Nanobody mutations against a Paenibacillus transcriptional regulator

The target is a transcriptional regulator from Paenibacillus, possibly one domain of it.

Target sequence: MRLSQKSLEIACSILNYQNKRGMPPTVDEIRNFVGLRNRSTVYAHLKKLKEEGVVDWVSGESRTLNVLRSDFVVSEYARLLHEKRSDYIYK

Starting nanobody, numbered sequentially along the chain: DVQLVESGGGVVQPGGSLRLSCVASGYTSSISLIGWYRQAPGKEREKVAHILLSFSLEYADSAKGRFTISRDESKNTVYLQMNSLRPEDTAAYYCRAAVWFDDDDYWGQGTLVTVSS

A model of the two together, with the target as the first chain:
Amino acid sequence: MRLSQKSLEIACSILNYQNKRGMPPTVDEIRNFVGLRNRSTVYAHLKKLKEEGVVDWVSGESRTLNVLRSDFVVSEYARLLHEKRSDYIYK
Amino acid sequence: DVQLVESGGGVVQPGGSLRLSCVASGYTSSISLIGWYRQAPGKEREKVAHILLSFSLEYADSAKGRFTISRDESKNTVYLQMNSLRPEDTAAYYCRAAVWFDDDDYWGQGTLVTVSS
């Protein structure tokens, strides 16, 4: 399974928001958090995540985002952070 | 920007304990990972323990069973409880944070831990 860095971080942010707030974020809350101008850009990432079986939601219903593969998403984000920092550590 | 300040280092005998503190300030709600690295003289900096997101704990093999990472959200502080200390734990200990959607790393200035007779 291949996900862009941005899509992966969006999925992780959904998990983090849910853990902190007890509910999923809205698309507008994601848009504001990532600093994007348009909802359509957020939906493009969410559609990619849905294609990969990572996220689902109920169309037309707010706060229904659900991360289906949370253990995978968390482990891949951990790997991303360590890979991006590995040359920094070994300098 | 995020600022990290470590404290709690010192000199301790083998078998002893220390608790390190890392106080985070600035845009702390933007932190996706926070934890500890260490660097012994003449060695490369290595992972010790992390809190990933708000809930996932990770430990290096050398730390498992002896060190515990924890967080006090009300104080924006992350702790490393180090028990059963050994001379090979002697190092500068650094707090590290990663920030959501930011390619930069944030590091503290370090706190020195010396384990010797």

All structures and outcomes here are computed predictions, and none has been confirmed by experiment.

1. The first trial is L53V. Leu53, in the binder's CDR2, rests against the target's Cys12, Val74 and Tyr77. The variant is inferior by the score, and the starting design remains the parent sequence. No reliable binding geometry emerges, perhaps because valine is too short to reach across this hydrophobic patch.

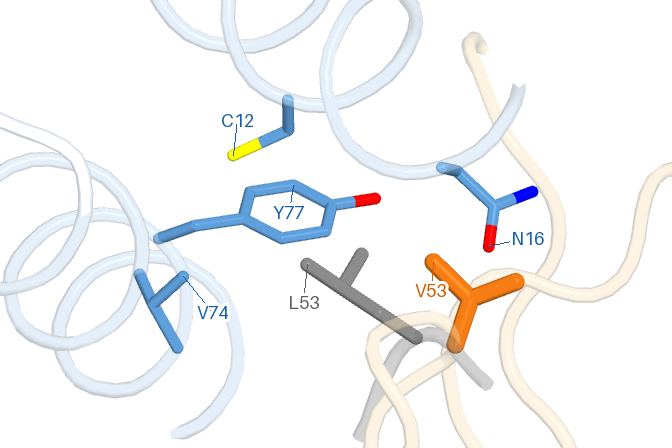
L53V overlaid on the parent's pose near target Cys12, Val74 and Tyr77, with the old side chain gray, the new one orange and target residues blue. Each close-up shows one of several predicted models, with close polar atoms joined by dashes; a bond that most other predictions lack is treated as absent in the text.

2. D105Q removes a negative charge from CDR3, where Asp105 only grazes the target's Arg85 and Tyr88. It comes out behind in the prediction. The variant's placement is uncertain, but the charge may matter near Arg85 even with little direct contact.

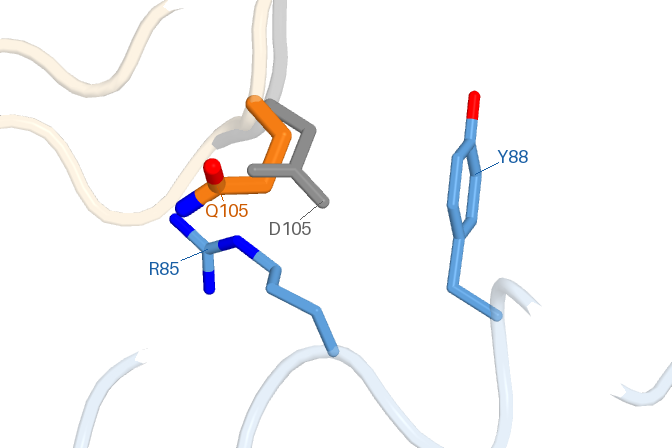
D105Q overlaid on the parent's pose, with target Arg85 and Tyr88.

3. S54E/W100A changes two loops. In CDR2, Ser54 hydrogen-bonds to target Asn16; in CDR3, Trp100 covers target Cys12, Ser13, Asn16 and Phe33. The pair is expected to give a weaker binder, with no dependable docking. Losing the large ring and lengthening the serine are both plausible costs, and this trial cannot separate them.

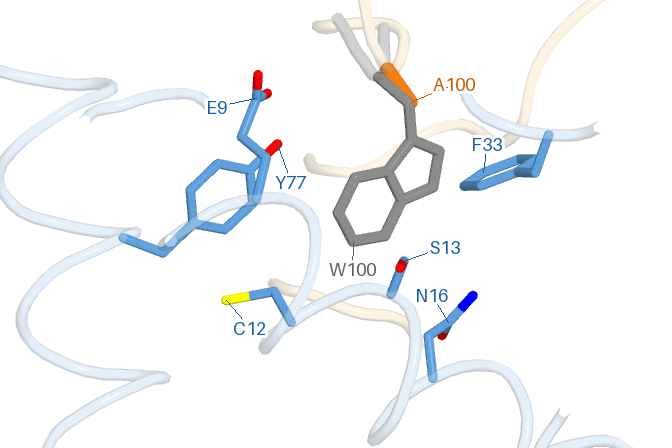
W100A overlaid on the parent's pose, with target Cys12, Ser13, Asn16 and Phe33.

4. S54I replaces the same serine alone, exchanging its hydrogen-bonding hydroxyl for a branched hydrocarbon. By the score it is inferior, and the model cannot place it with confidence. Isoleucine has no side-chain hydrogen bond to offer target Asn16 and may also crowd it.

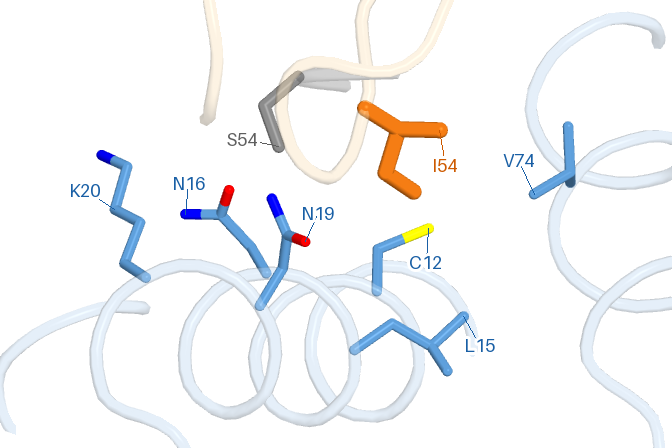
S54I, with target Asn16, Asn19 and Lys20.

5. F101W enlarges a CDR3 ring that lies against the target's Lys6, Glu9, Phe33 and Val34. The prediction puts it behind the parent sequence. The complex becomes uncertain, which suggests that a site suited to phenylalanine may not accommodate the wider indole.

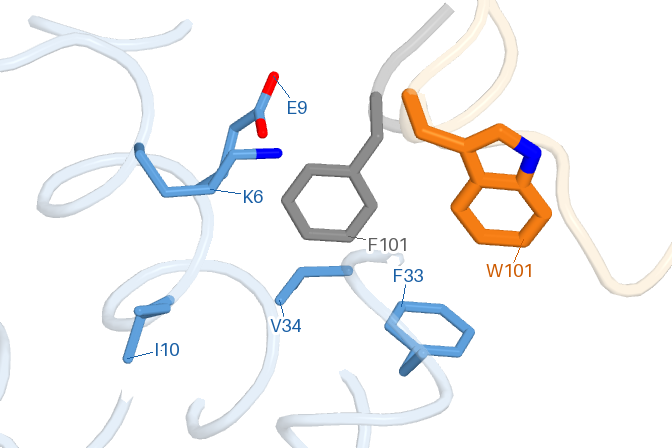
F101W, with target Lys6, Glu9, Phe33 and Val34.

6. S32D puts a charge in CDR1, where Ser32 both touches and hydrogen-bonds to target Tyr77. A weaker binder is expected, and no trustworthy pose is found. Aspartate can accept a hydrogen bond, but shielding its charge from water beside an aromatic ring is probably costly.

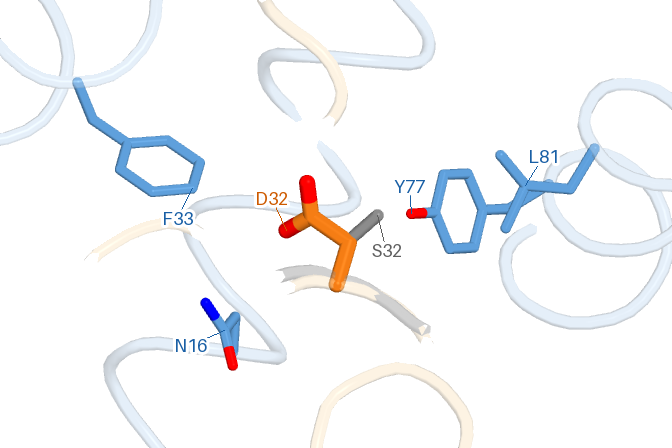
S32D, with target Tyr77 and Leu81.

7. S32L tries a hydrophobic side chain at that same contact with target Tyr77. This variant comes out behind too, again without a clear binding mode. Since both charged and nonpolar replacements lose, serine's small size and hydroxyl seem to be what suits the site.

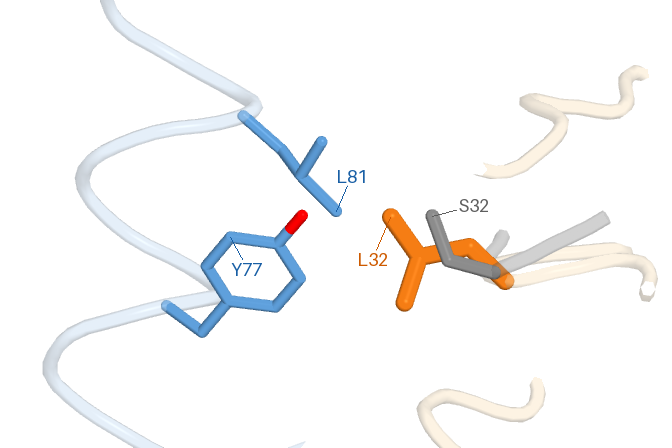
S32L, with target Tyr77 and Leu81.

8. A98V/D104A alters CDR3, where Ala98 touches target Leu81 and Asp104 has no persistent contact. The variant is superior by the score and becomes the parent sequence. Val98 still meets Leu81, and Ala104 makes no steady contact either. Fuller hydrophobic packing or a change in the loop's shape could be responsible, but neither mutation can be credited alone.

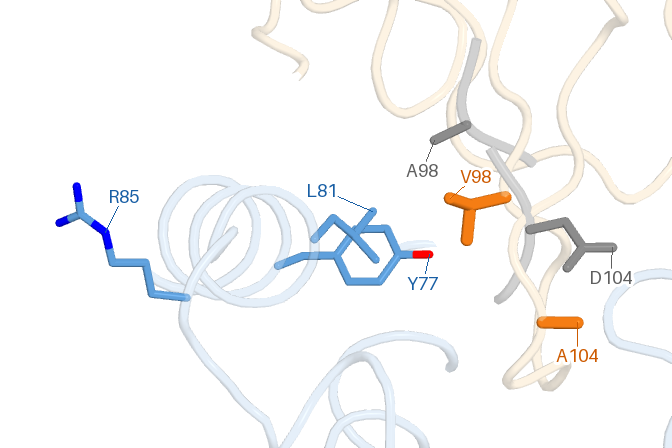
A98V/D104A, with target Tyr77, Leu81 and Arg85.

9. S29L changes a CDR1 serine that has no lasting contact with the target. It comes out far ahead in the prediction and is carried forward. The binder shifts, and Leu29 lies against target Lys20, Arg21 and Phe33 while its backbone hydrogen-bonds to Asn16. The backbones of binder Ile31 and Ser54 also gain bonds to target Asn16, and that of Leu53 to target Asn19, although binder Leu33 and Val98 leave target Leu81. The leucine probably supplies a hydrophobic anchor that seats both loops against this helix.

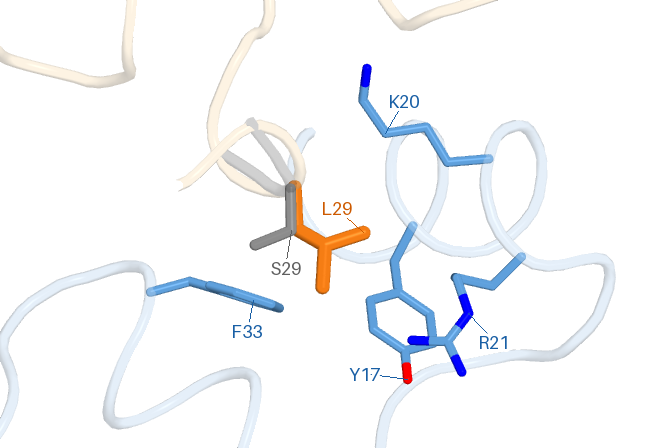
S29L, with the old binder overlaid on the new pose near target Tyr17, Lys20, Arg21 and Phe33.

10. S54G removes the side chain of Ser54, which now hydrogen-bonds to target Asn16 and Lys20 and touches Asn19, in addition to its backbone bond to Asn16. The mutation is inferior by the score. Gly54 keeps only the backbone bond, and neighboring binder Phe55 loses target Leu15. Smallness alone appears insufficient here, and the hydroxyl likely contributes.

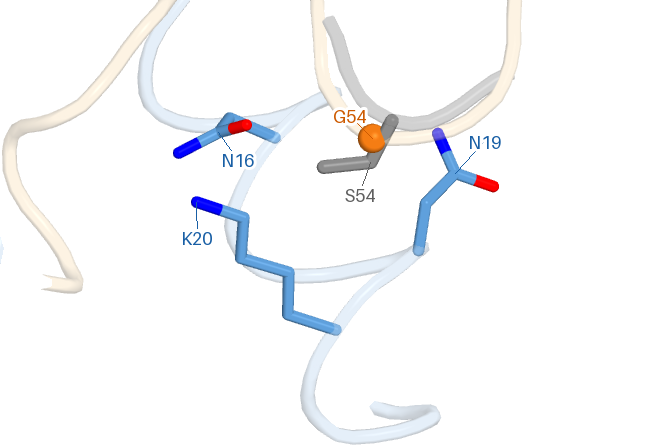
S54G, with target Asn16, Asn19 and Lys20.

11. F55W enlarges the CDR2 ring that sits against target Leu15, Asn19 and Val74. The variant is expected to be a much weaker binder, and its position on the target is unresolved. The indole may be too bulky for this surface.

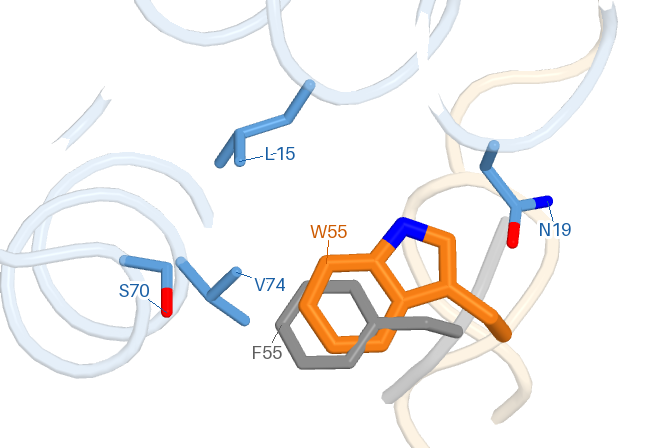
F55W, with target Leu15, Asn19 and Val74.

12. W100F shrinks the CDR3 ring that now contacts target Cys12, Ser13, Asn16 and Tyr77. It comes out ahead in the prediction and joins the parent sequence. Phe100 keeps these partners and adds target Glu9 and Val34. Binder Ser30 gains packing and a hydrogen bond to the backbone of target Phe33, and binder Leu33 returns to target Leu81, while Leu29 loses target Lys20 and Phe55 loses target Leu15. The smaller ring may let the loops settle more closely.

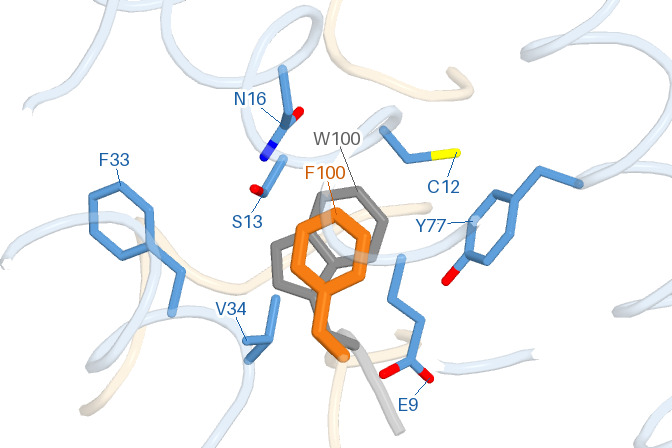
W100F, with target Glu9, Cys12, Ser13, Asn16, Val34 and Tyr77.

13. L33F puts an aromatic ring in CDR1, where Leu33 touches target Leu81. A stronger binder is predicted, so this becomes the parent sequence. The binder's Phe33 keeps the Leu81 contact. In CDR3, Phe101 gains packing with target Lys6 and Glu9 and a backbone hydrogen bond to Glu9, but loses target Gly35, and Phe100 loses target Tyr77. Part of the benefit may therefore be indirect, through the positioning of CDR3.

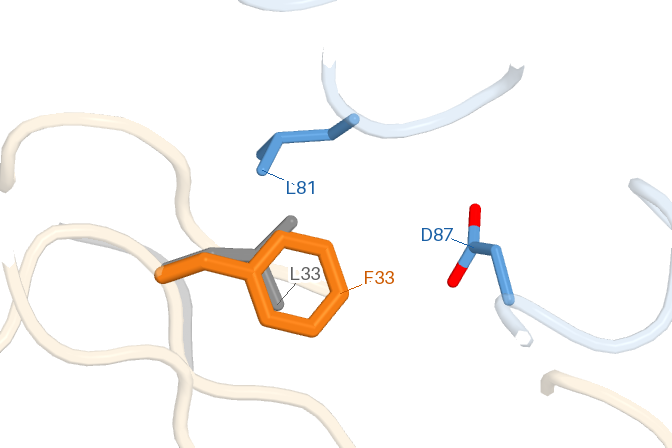
L33F, with target Leu81 and Asp87.

14. L53T shortens Leu53 and makes it polar. The leucine still lies against target Cys12, Val74 and Tyr77, with a backbone hydrogen bond to Asn19. The variant is far inferior by the score and cannot be docked reliably. Like valine, threonine is short and branches next to the backbone, so this patch probably needs leucine's reach and shape.

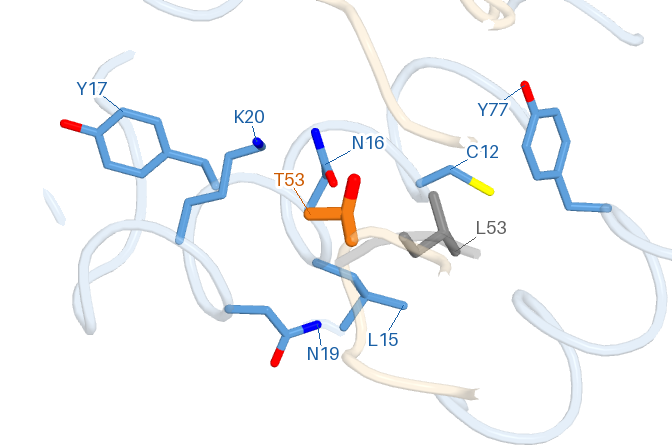
L53T overlaid on the parent's pose, with target Cys12, Asn19 and Tyr77.

15. S54D introduces a carboxylate where Ser54 touches target Lys20 and bonds to Asn16 through both side chain and backbone. It falls far behind in the prediction, with no credible pose. A nearby lysine might seem to invite an acid, but binder Glu73 already pairs with it in the parent sequence. Aspartate may also fit poorly into the serine's hydrogen-bond network.

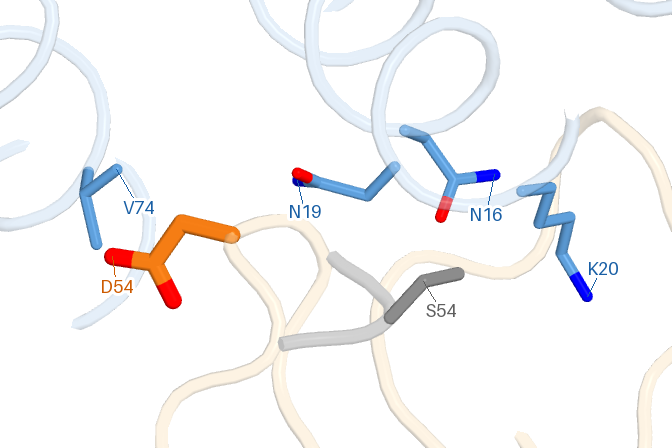
S54D overlaid on the parent's pose, with target Asn16, Asn19 and Lys20.

16. F55Y adds a hydroxyl to Phe55, which now contacts target Asn19 and Val74. The expectation is a much weaker binder. Tyr55 holds no steady contact with the target, although binder Phe100 regains target Tyr77. The longer, more polar ring seems unable to occupy phenylalanine's place.

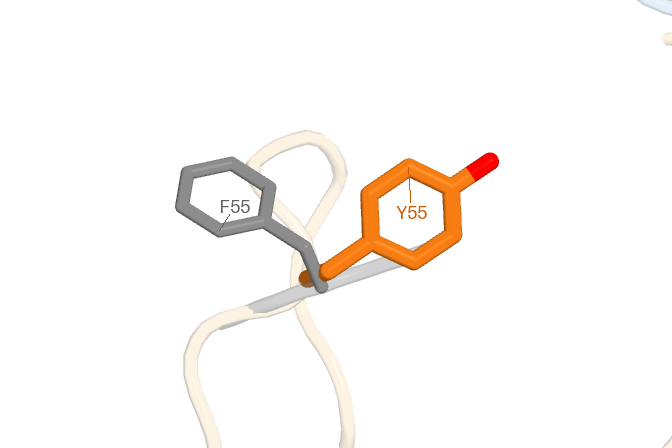
F55Y, with the old binder overlaid on the new pose and no target residue close enough to be drawn.

17. L29Y/F100Y introduces two tyrosines. Leu29 touches target Phe33 and bonds through its backbone to Asn16, while Phe100 covers target Glu9, Cys12, Ser13 and Asn16. The score rates the pair far inferior, and the binding mode is uncertain. Extra bulk or a buried hydroxyl could disturb either site, so the loss cannot be assigned to one mutation.

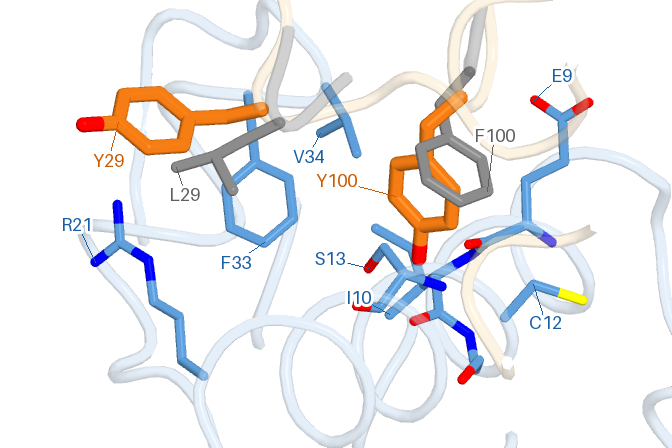
L29Y/F100Y overlaid on the parent's pose, with target Glu9, Cys12, Ser13, Arg21 and Phe33.

18. F55Q replaces the ring beside target Asn19 and Val74 with a flexible amide. This comes out far behind in the prediction, without a dependable placement. Glutamine could in principle hydrogen-bond to Asn19, but it likely makes a poor substitute for a flat nonpolar face against Val74.

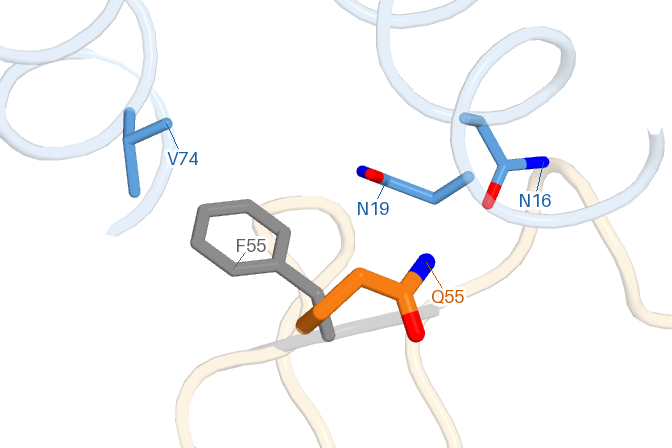
F55Q overlaid on the parent's pose, with target Asn16, Asn19 and Val74.

19. F55S leaves only a small polar side chain at that contact with target Asn19 and Val74. It is expected to be a much weaker binder, and no reliable complex is predicted. With larger, smaller and more polar replacements all losing heavily, the site appears to depend on both the size and the hydrophobicity of phenylalanine.

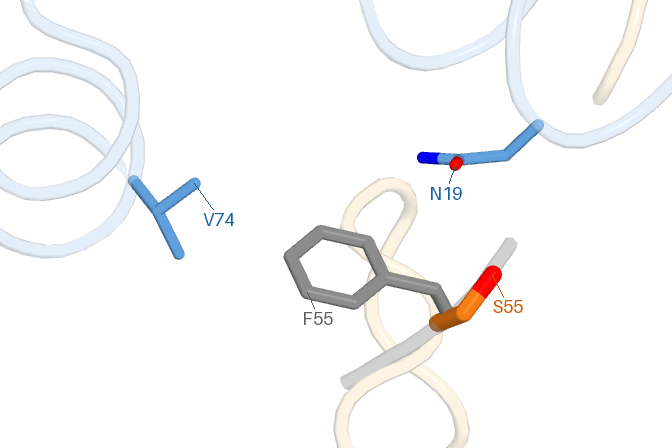
F55S overlaid on the parent's pose, with target Asn19 and Val74.

The best design overall is the parent sequence established in trial 13, carrying S29L/L33F/A98V/W100F/D104A. It is far superior to the starting design by the score, and its interface is predicted with confidence.

Final sequence: DVQLVESGGGVVQPGGSLRLSCVASGYTLSISFIGWYRQAPGKEREKVAHILLSFSLEYADSAKGRFTISRDESKNTVYLQMNSLRPEDTAAYYCRAVVFFDDADYWGQGTLVTVSS

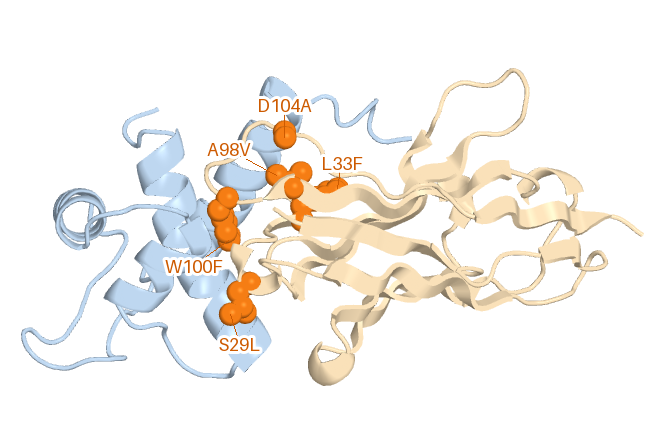
The final complex, with the target pale blue, the binder pale orange and the side chains that differ from the start as orange spheres.

The predictions favor a binder that combines closely fitted hydrophobic side chains with backbone hydrogen bonds to the target's Asn16 and Asn19. In CDR1, they favor leucine at position 29 against target Phe33, the largest single gain, along with serine at 32 for target Tyr77 and phenylalanine at 33 for target Leu81. In CDR2, they favor Leu53 on the target's Cys12, Val74 and Tyr77, Ser54 bonding to target Asn16, and Phe55 against target Asn19 and Val74.

In CDR3, phenylalanine is preferred to tryptophan at both 100 and 101, which together cover the target helix from Lys6 to Asn16 and reach target Val34. The rest of this loop gathers around target Arg85, which touches Val98, hydrogen-bonds to the backbone of binder residues 102 to 104 and forms a salt bridge with Asp105. That acid is worth keeping, while Val98 and Ala104 are supported only as a pair.

The predictions argue against short branched residues at binder position 53, charge or hydrophobic bulk at 32 and 54, glycine at 54, and larger or more polar replacements for Phe55. Tyrosines at 29 and 100 are disfavored together, though untested separately. At the established contacts, precise fit appears to count for more than added size.